Student: How does an antibody grip a mostly helical surface where greasy side chains lie among lysines and an arginine? The target is the retrotransposon Copia-like N-terminal domain-containing protein of Brassica oleracea var. oleracea.

Target sequence: MANIEKLQFPALKITGESYIGWVTNVKPYIVMKKITETVKIGNKSSPEHIAEAIIFLKKHLDENLTHDYARVEDSAELWQTLKERFDNQREVNLPHAL

Starting antibody Fv: VH: EVQLVESGGGLIQPGGSLRLSCAASGLTFKKYIFSWVRQAPGKGLEWVSVIYPDGPTHYADSVKGRFTISRDNSKNTLYLQMNSLRAEDTAVYYCARANPALHSWGQGTLVTVSS VL: DIQMTQSPSSLSASVGDRVTITCQASQDLLDWLNWYQQKPGKAPKLLIYDATNLQTGVPSRFSGSGSGTDFTFTISSLQPEDIATYYCQQVWSPEQTFGQGTRLEIK

Predicted starting complex, target first:
């Protein structure tokens, strides 16, 4: 691994104010790569797809957040944990209508 | 203010070709994803194609092999090259900035494919 | 491709009524579903992104709910200017498929 890629967009800051912008930039990438299953809890994604997702997610965290989540190896766990920590736009999820 | 303006629509015979353009302003064009969405008269919205900043493209099955989406970052312009046109391609064609929701839409350009 | 099925295909309601439109996906989208409004002769307009988030400048009478495969769009108190066709759209895959639309009219 000879090259460090330039960030495609600003990293998520530990202060959390950039969360909406960060999600907006991350989603199109994982859609483009067809690895969206890797962010669902309980997914059956290949280790290669999970690694691609976790590397991309962590690459776009600031240094303090990267340290906080260094031991997380599951991309779905990371995605959900960041959402729970930083997503303040919604007060309560409504029950799923079945 | 983001503005998207489509042009290049018109009347064409089946089997013909057209190139649609979408001129963009009020944004850093090269950073964004763009889509083409079409709407046949009296019908619903149909996604046509998407292009990502780093070049990847995807197409609806109904247009794959006949349509080509492209971008010119130096001119802030999105293109849709449409070849081998069929009557069922008759529609208003919209360009839209995707992220992934379609936040900004043009007003559309009409393509009519008719003998 | 992910199939998106909207219900009903058309609807008539009175000013002040609560209006509900549903969208079903052929697979689990999490909350990666958007709602658009298209008034006659106009381009579509984003109302709700990611199932529940109201786009800036959209009136609070519009709301969305659901996740997974079942999603609901609600107008809490219908206004005359809400005459339009409403579309859901999945953004789980690059294909970005739309539902077939729900045409809303005022009685």
């Amino acid at each position: 691994m000879a090259n460090i890629e330039k960030l495609q967009f600003p990293a998520l800051k530990i202060t959390g104010e950039s969360y909406i912008g960060w999600v907006t930039n991350v989603k199109p990438y994982i859609v483009m790569k067809k690895i969206t299953e890797t962010v669902k809890i309980g997914n059956k994604s290949s280790p290669e797809h999970i690694a691609e997702a976790i590397i991309f997610l962590k690459k776009h965290l600031d240094e303090n957040l990267t340290h906080d989540y260094a031991r997380v190896e599951d991309s779905a766990e990371l995605w959900q944990t960041l959402k729970e920590r930083f997503d303040n736009q919604r007060e309560v999820n409504l029950p799923h209508a079945l | 203010e983001v503005q998207l303006v489509e042009s290049g629509g018109g009347l064409i015979q089946p089997g013909g070709s057209l190139r649609l353009s979408c001129a963009a302003s009020g944004l850093t064009f090269k950073k964004y994803i763009f889509s083409w969405v079409r709407q046949a008269p009296g019908k619903g919205l149909e996604w046509v194609s998407v292009i990502y900043p780093d070049g990847p493209t995807h197409y609806a099955d109904s247009v794959k092999g006949r349509f080509t989406i492209s971008r010119d970052n130096s001119k802030n312009t999105l293109y849709l090259q449409m070849n081998s046109l069929r009557a069922e391609d008759t529609a208003v064609y919209y360009c839209a900035r995707a992220n992934p929701a379609l936040h900004s839409w043009g007003q559309g350009t009409l393509v009519t494919v008719s003998s | 491709d992910i199939q998106m099925t909207q219900s009903p295909s058309s609807l008539s309601a009175s000013v002040g009524d609560r209006v509900t439109i549903t969208c079903q996906a052929s697979q689990d989208l999490l909350d990666w579903l958007n709602w658009y409004q298209q008034k006659p002769g106009k381009a579509p307009k984003l109302l709700i992104y990611d199932a529940t988030n109201l786009q800036t400048g959209v009136p609070s009478r519009f709301s969305g709910s659901g996740s997974g495969t079942d999603f609901t769009f609600t107008i809490s108190s219908l206004q005359p200017e809400d005459i339009a066709t409403y579309y859901c759209q999945q953004v789980w895959s690059p294909e970005q498929t739309f539902g077939q639309g729900t045409r809303l009219e005022i009685k």

Tutor: It has to cover nonpolar surface without stranding charges. Every structure here, and every gain, loss or tie, is a computational estimate, not a measurement. H: and L: mark the heavy and light chains, each numbered sequentially rather than by an antibody scheme; target residues have no prefix. Each round is compared with the running best, initially the starting design.

Student: Take glycine in place of L:Asp50, which forms a salt bridge with Lys27, and aspartate in place of L:Asn53, which rests against Arg90.

Tutor: Predicted affinity holds about steady, so neither swap is kept. The glycine hardly reaches Lys27, but L:Asp53 pairs with Arg90. One salt bridge may compensate for the other.

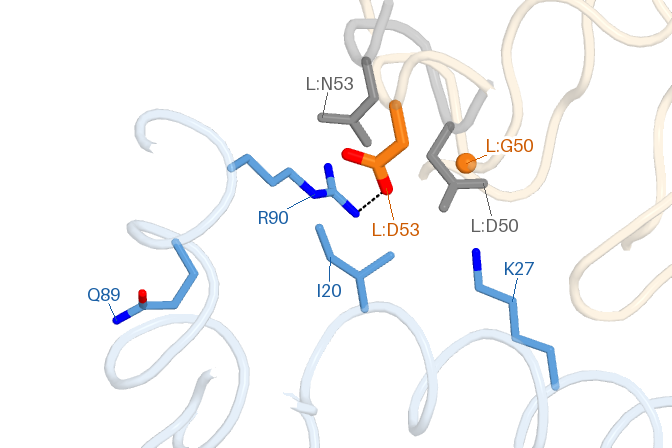
Glycine in place of L:Asp50 and aspartate in place of L:Asn53 near Lys27 and Arg90, with old side chains gray, new ones orange and target residues blue. Throughout, dashed lines are the polar contacts of just the one model drawn; the text goes by what most predictions agree on, which may be fewer bonds.

Student: L:Asp28 lies against Lys40, making a salt bridge and, through its backbone, a hydrogen bond. What does tyrosine in its place do?

Tutor: It is predicted to impair binding severely and is dropped. No reliable structure emerges, but a bulky, uncharged ring plausibly suits that lysine less than a small acid does.

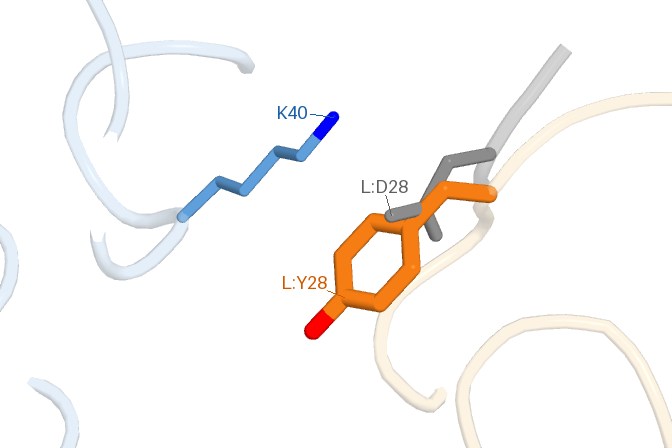
Tyrosine in place of L:Asp28, with Lys40.

Student: And isoleucine in place of L:Asp28, with alanine in place of L:Asn53, the neighbors of Lys40 and Arg90?

Tutor: Predicted affinity falls steeply, and the running best stands. The pose is too uncertain to interpret. Both basic residues lose a polar partner, and either loss could matter.

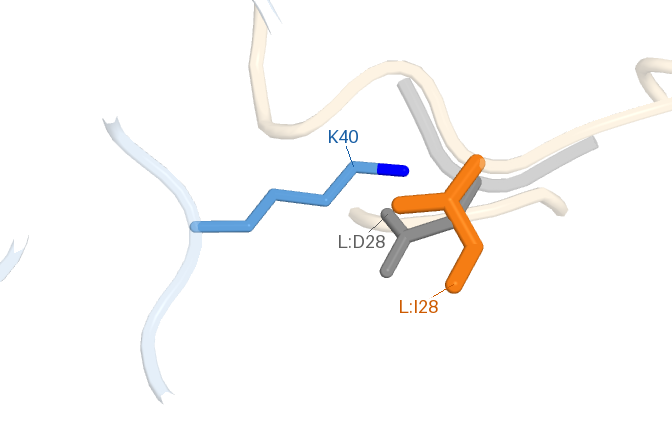
Isoleucine in place of L:Asp28 near Lys40, with the variant laid onto the earlier design's pose.

Student: L:Trp32 sits against Lys27, Ile30, Val31 and Thr36, while L:Thr52 hydrogen-bonds to Arg90. What about serine in place of the tryptophan and aspartate in place of the threonine?

Tutor: The modelled interaction gets much weaker, with no dependable pose, so both are discarded. I suspect serine leaves that largely nonpolar patch uncovered, though the aspartate may contribute.

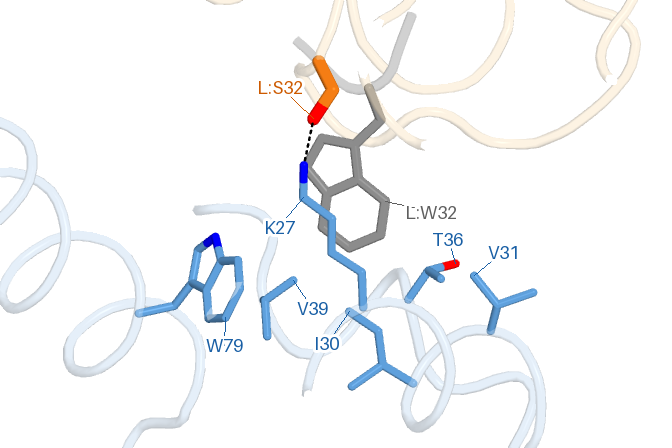
Serine in place of L:Trp32, with Lys27, Ile30, Val31 and Thr36.

Student: Consider glutamate in place of H:Tyr52, which touches Pro28 and Met32, plus tryptophan in place of L:Asp50, the partner of Lys27.

Tutor: The pair is predicted to be harmless but no real gain, and is not kept. The pose shifts: H:Glu52 touches Met32 and forms a salt bridge with Lys33, while L:Trp50 lies over Val23, Thr24 and Lys27. These gains may offset the lost Lys27 salt bridge and Pro28 contacts.

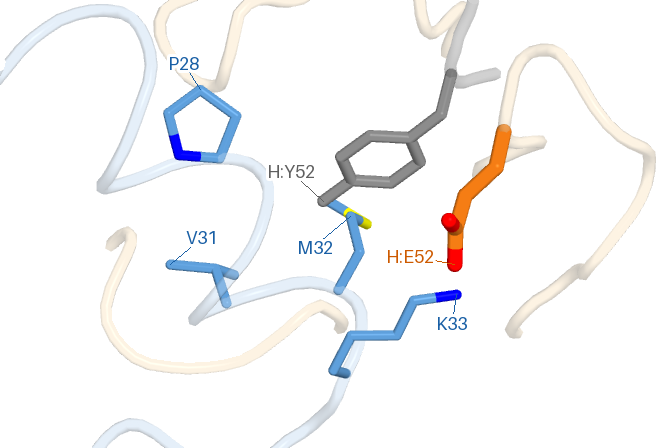
Glutamate in place of H:Tyr52, with Pro28, Met32 and Lys33.

Student: H:Asn99 leans on Thr24. How does arginine fare in its place?

Tutor: Predicted affinity stays about level, so asparagine remains. Arginine keeps the Thr24 contact and adds a hydrogen bond to Asn25, which may be worth little more than the bonds to water it replaces.

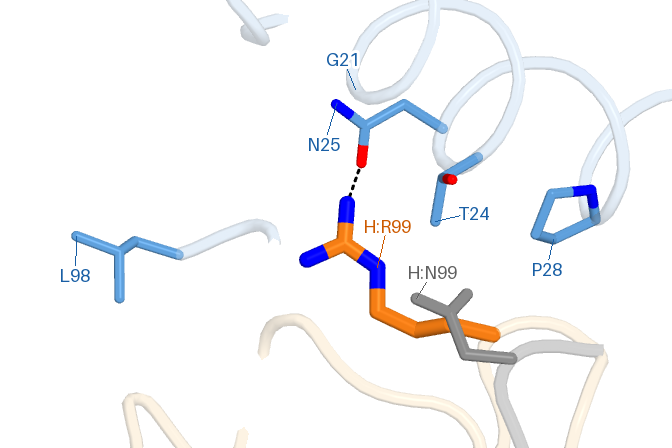
Arginine in place of H:Asn99, with Thr24 and Asn25.

Student: Suppose tyrosine in place of L:Asp28, beside Lys40, comes with glutamine in place of L:Asn53, beside Arg90.

Tutor: That is predicted to be very harmful, gives no trustworthy structure and is rejected. The tyrosine alone does similar damage, so glutamine evidently offers no rescue.

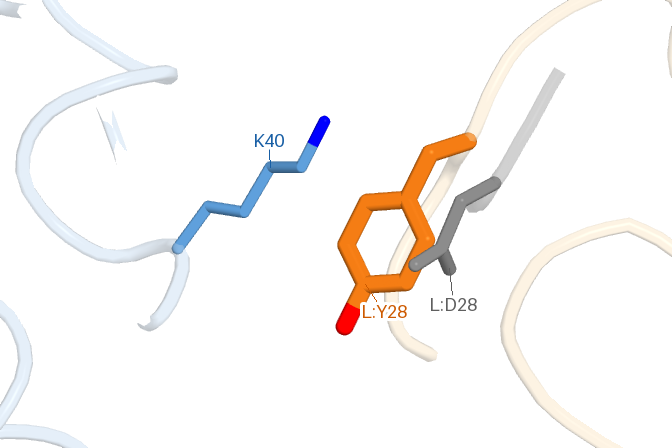
Tyrosine in place of L:Asp28, shown beside Lys40.

Student: What about just asparagine in place of H:Tyr52, the ring against Pro28 and Met32?

Tutor: The modelled interaction is essentially unchanged, and tyrosine stays. Asparagine touches Met32 but not Pro28. H:Val50 and L:Pro94 now meet Met32 as H:Pro56 leaves it, so neighbors seem able to compensate.

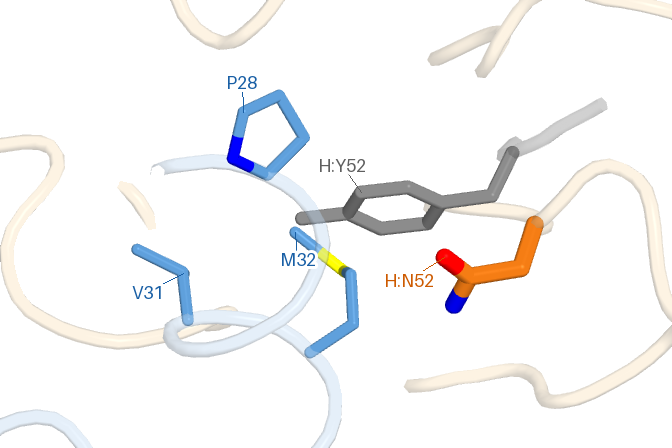
Asparagine in place of H:Tyr52, with Pro28 and Met32.

Student: H:Pro100 rests on Pro28. L:Trp92 covers Thr36, Glu37 and Lys40, and hydrogen-bonds to Thr36. What follows from glycine in place of the proline and aspartate in place of the tryptophan?

Tutor: Predicted affinity falls, so neither is adopted. Glycine only grazes Lys27. L:Asp92 keeps the hydrogen bonding and pairs with Lys40, but lacks the ring's coverage and sits near the like charge of Glu37. That could explain the loss, although glycine may share the blame.

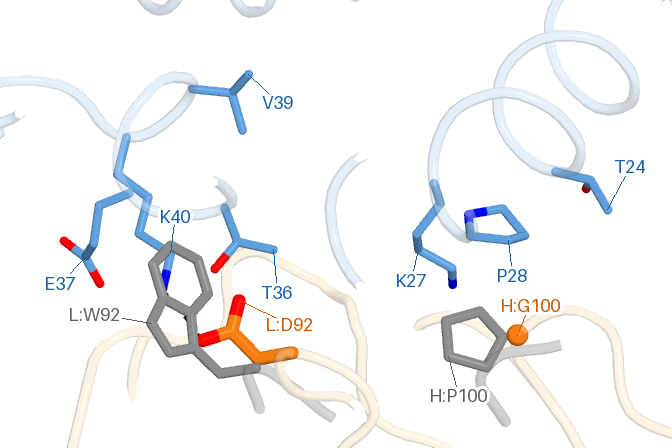
Glycine in place of H:Pro100 and aspartate in place of L:Trp92, with Pro28, Thr36, Glu37 and Lys40.

Student: And alanine in place of L:Pro94, which contacts Val31 and Lys34?

Tutor: This swap is predicted to be harmless, without earning a place. Alanine scarcely reaches Val31, which suggests that the proline's contacts contribute little.

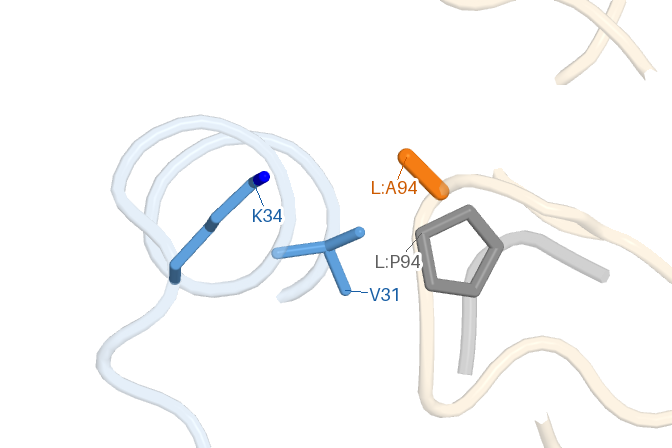
Alanine in place of L:Pro94, with Val31 and Lys34.

Student: Take phenylalanine in place of L:Trp32, on Lys27, Ile30, Val31 and Thr36, with leucine in place of L:Thr52, which hydrogen-bonds to Arg90.

Tutor: Together they are predicted to improve binding, and both enter the running best. Phenylalanine covers the same residues, while leucine gives up the hydrogen bond and just brushes Gln89. L:Leu30 gains contact with Val39, and L:Asp50 settles against Lys27. The smaller ring may let its neighbors approach, but neither swap is tested alone.

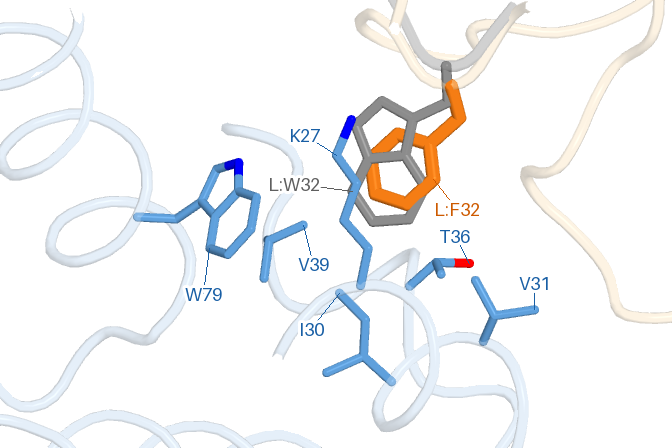
Phenylalanine in place of L:Trp32, with Lys27, Ile30, Val31, Thr36 and Val39.

Student: From there, what about asparagine in place of L:Phe32, on that same patch, and leucine in place of H:Tyr52, now touching Met32?

Tutor: The modelled interaction weakens drastically, no credible pose remains, and both are dropped. Since H:Tyr52 tolerates replacement earlier, the likelier cause is a small polar group where a ring covered Ile30 and Val31.

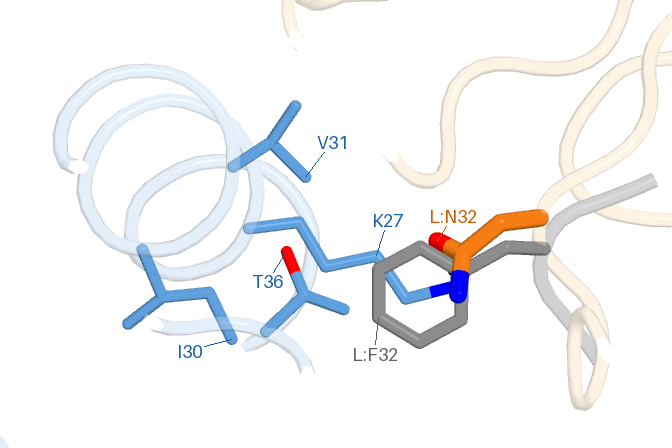
Asparagine in place of L:Phe32, with Lys27, Ile30, Val31 and Thr36.

Student: H:Pro56 also touches Met32. What does tryptophan in its place do?

Tutor: Predicted affinity rises, and H:Trp56 joins the running best. It still contacts Met32, and a broad ring probably suits methionine's flexible, sulfur-bearing chain. H:Tyr52 now reaches Tyr29 and hydrogen-bonds to the Pro28 backbone, and H:Asn99 bonds to Asn25. These gains apparently outweigh some light-chain contacts lost at Lys34 and Thr36.

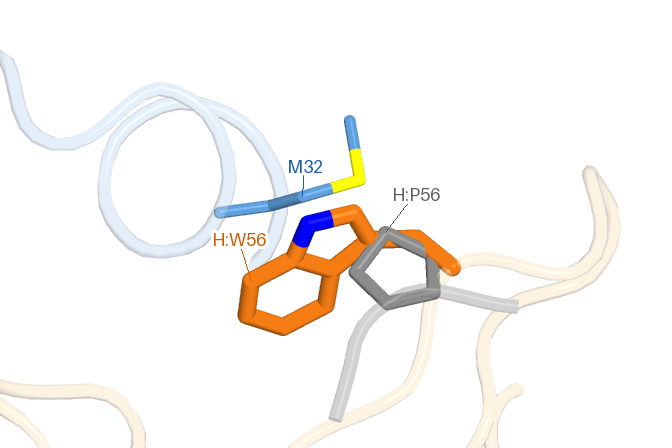
Tryptophan in place of H:Pro56, with Met32.

Student: L:Asp28 now has its contact and backbone hydrogen bond with Lys40, but no salt bridge. What about leucine in its place, with methionine in place of L:Ser93, which skims Val31?

Tutor: The pair is predicted to impair binding badly and is rejected, with the pose unresolved. Methionine's share is unknown, but the pattern suggests that L:Asp28 offers more than a salt bridge, perhaps a compact polar shape that suits the loop.

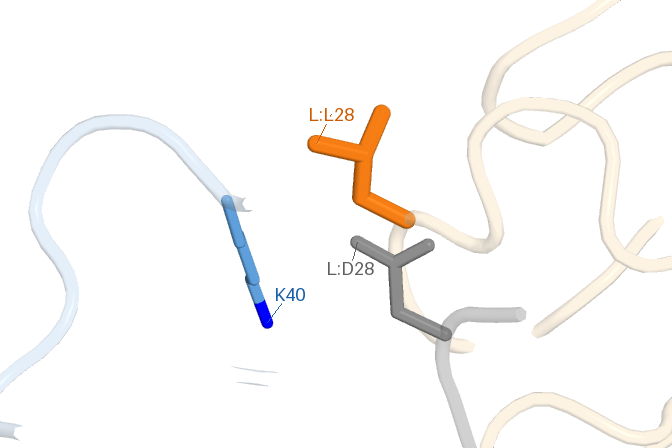
Leucine in place of L:Asp28, with Lys40.

Student: Consider leucine in place of H:Trp56, on Met32, and tryptophan in place of L:Asp31, which forms salt bridges with Lys27 and Lys83.

Tutor: Predicted affinity falls sharply, so the running best holds. There is no reliable structure to inspect. Replacing an acid between lysines with a bulky ring looks costly, but so might losing the ring on Met32.

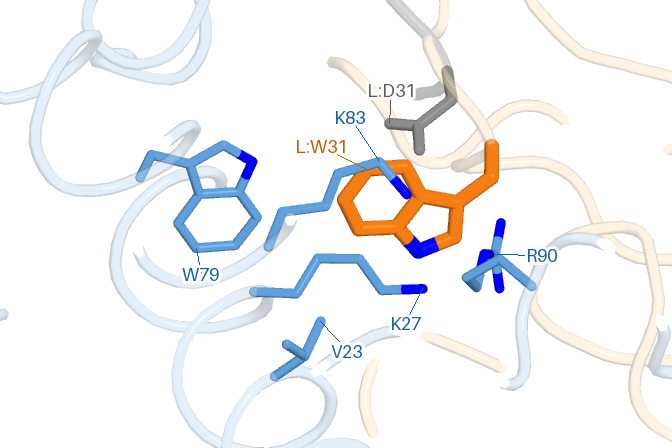
Tryptophan in place of L:Asp31, with Lys27 and Lys83.

Student: How about tyrosine in place of L:Leu30, which lies against Val39 and Lys40, plus glutamine in place of L:Asn53, now in slight contact with Ile20?

Tutor: They are predicted to be very harmful and are discarded. Glutamine hydrogen-bonds to Arg90, but tyrosine touches Lys40 without Val39. L:Asp28 trades its close contact and backbone bond with Lys40 for a salt bridge, and L:Asp31 loses Lys83. The larger ring may unseat this loop, though its effect is not isolated.

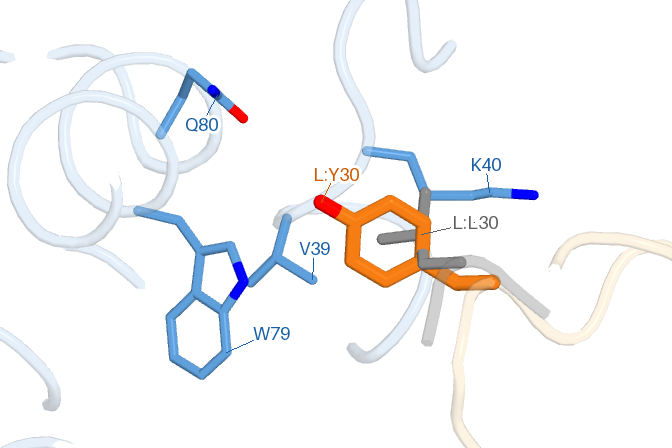
Tyrosine in place of L:Leu30, with Val39 and Lys40.

Student: Take glycine in place of H:Pro100, now against Lys27 and Pro28, with tyrosine in place of L:Val91, which hardly reaches Val31.

Tutor: The modelled interaction gets stronger, and both are carried forward. L:Tyr91 lies against Lys27 and Val31, while glycine only grazes Pro28. L:Phe32 regains Thr36, although L:Leu30 loses Val39 and L:Asp31 loses Lys83. The ring plausibly fills unused space, perhaps with glycine making room, so credit belongs to the pair.

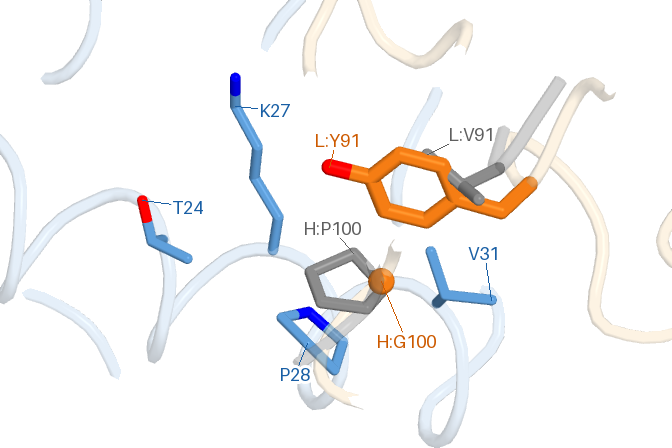
Glycine in place of H:Pro100 and tyrosine in place of L:Val91, with Lys27, Pro28 and Val31.

Student: And glycine in place of L:Asp50, nestled against Lys27 in a salt bridge, with tyrosine in place of L:Asn53, now just brushing Arg90?

Tutor: Predicted affinity hardly moves, and neither is kept. Glycine nearly lets go of Lys27, but L:Tyr53 touches Ile20 and hydrogen-bonds to Asp87. L:Tyr91 bonds to Lys27 and L:Asp31 recovers Lys83, so gains and losses may cancel.

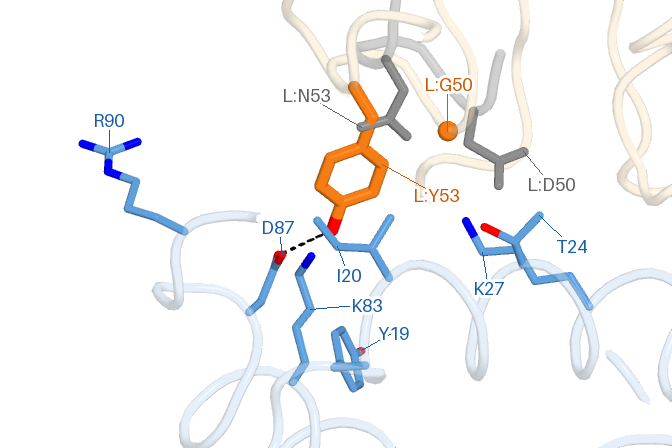
Glycine in place of L:Asp50 and tyrosine in place of L:Asn53, with Ile20, Lys27 and Asp87.

Student: Which design comes out best overall?

Tutor: The one carrying H:Trp56, H:Gly100, L:Phe32, L:Leu52 and L:Tyr91. It is predicted to bind far better than the starting design, with a confidently modelled interface.

Final sequence: VH: EVQLVESGGGLIQPGGSLRLSCAASGLTFKKYIFSWVRQAPGKGLEWVSVIYPDGWTHYADSVKGRFTISRDNSKNTLYLQMNSLRAEDTAVYYCARANGALHSWGQGTLVTVSS VL: DIQMTQSPSSLSASVGDRVTITCQASQDLLDFLNWYQQKPGKAPKLLIYDALNLQTGVPSRFSGSGSGTDFTFTISSLQPEDIATYYCQQYWSPEQTFGQGTRLEIK

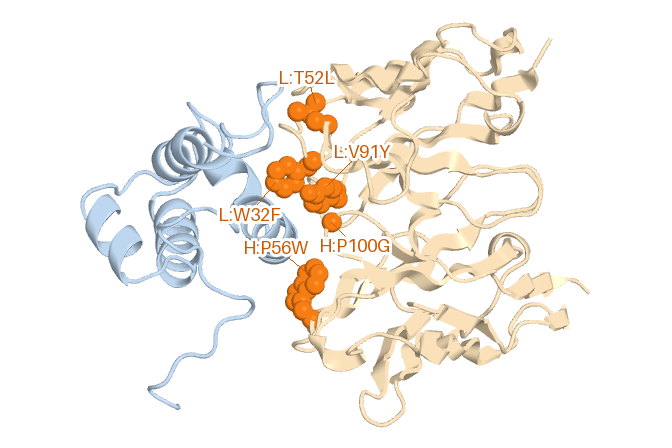
The whole final complex, with the target pale blue, the binder pale orange and side chains that differ from the start as orange spheres.

Student: So what does this target want from a binder?

Tutor: The predictions favor aromatic rings along the helical stretch from Lys27 to Met32: L:Phe32 over Ile30 and Val31, L:Tyr91 against Lys27 and Val31, and H:Trp56 on Met32. Of these, only H:Trp56 shows its benefit as a lone swap. They also favor keeping L:Trp92 across Thr36, Glu37 and Lys40, the small acid L:Asp28 and aliphatic L:Leu30 beside Lys40, and L:Asp31 near Lys27. There is more freedom at H:Tyr52, H:Asn99 and L:Pro94, and L:Asp50 seems replaceable when other contacts compensate.

The predictions disfavor large or greasy replacements for L:Asp28. On the evidence of paired swaps, they also argue against small polar residues in place of L:Phe32, bulky rings in place of L:Leu30 or L:Asp31, and an acid next to Glu37. An extra salt bridge or hydrogen bond is no guarantee of higher predicted affinity.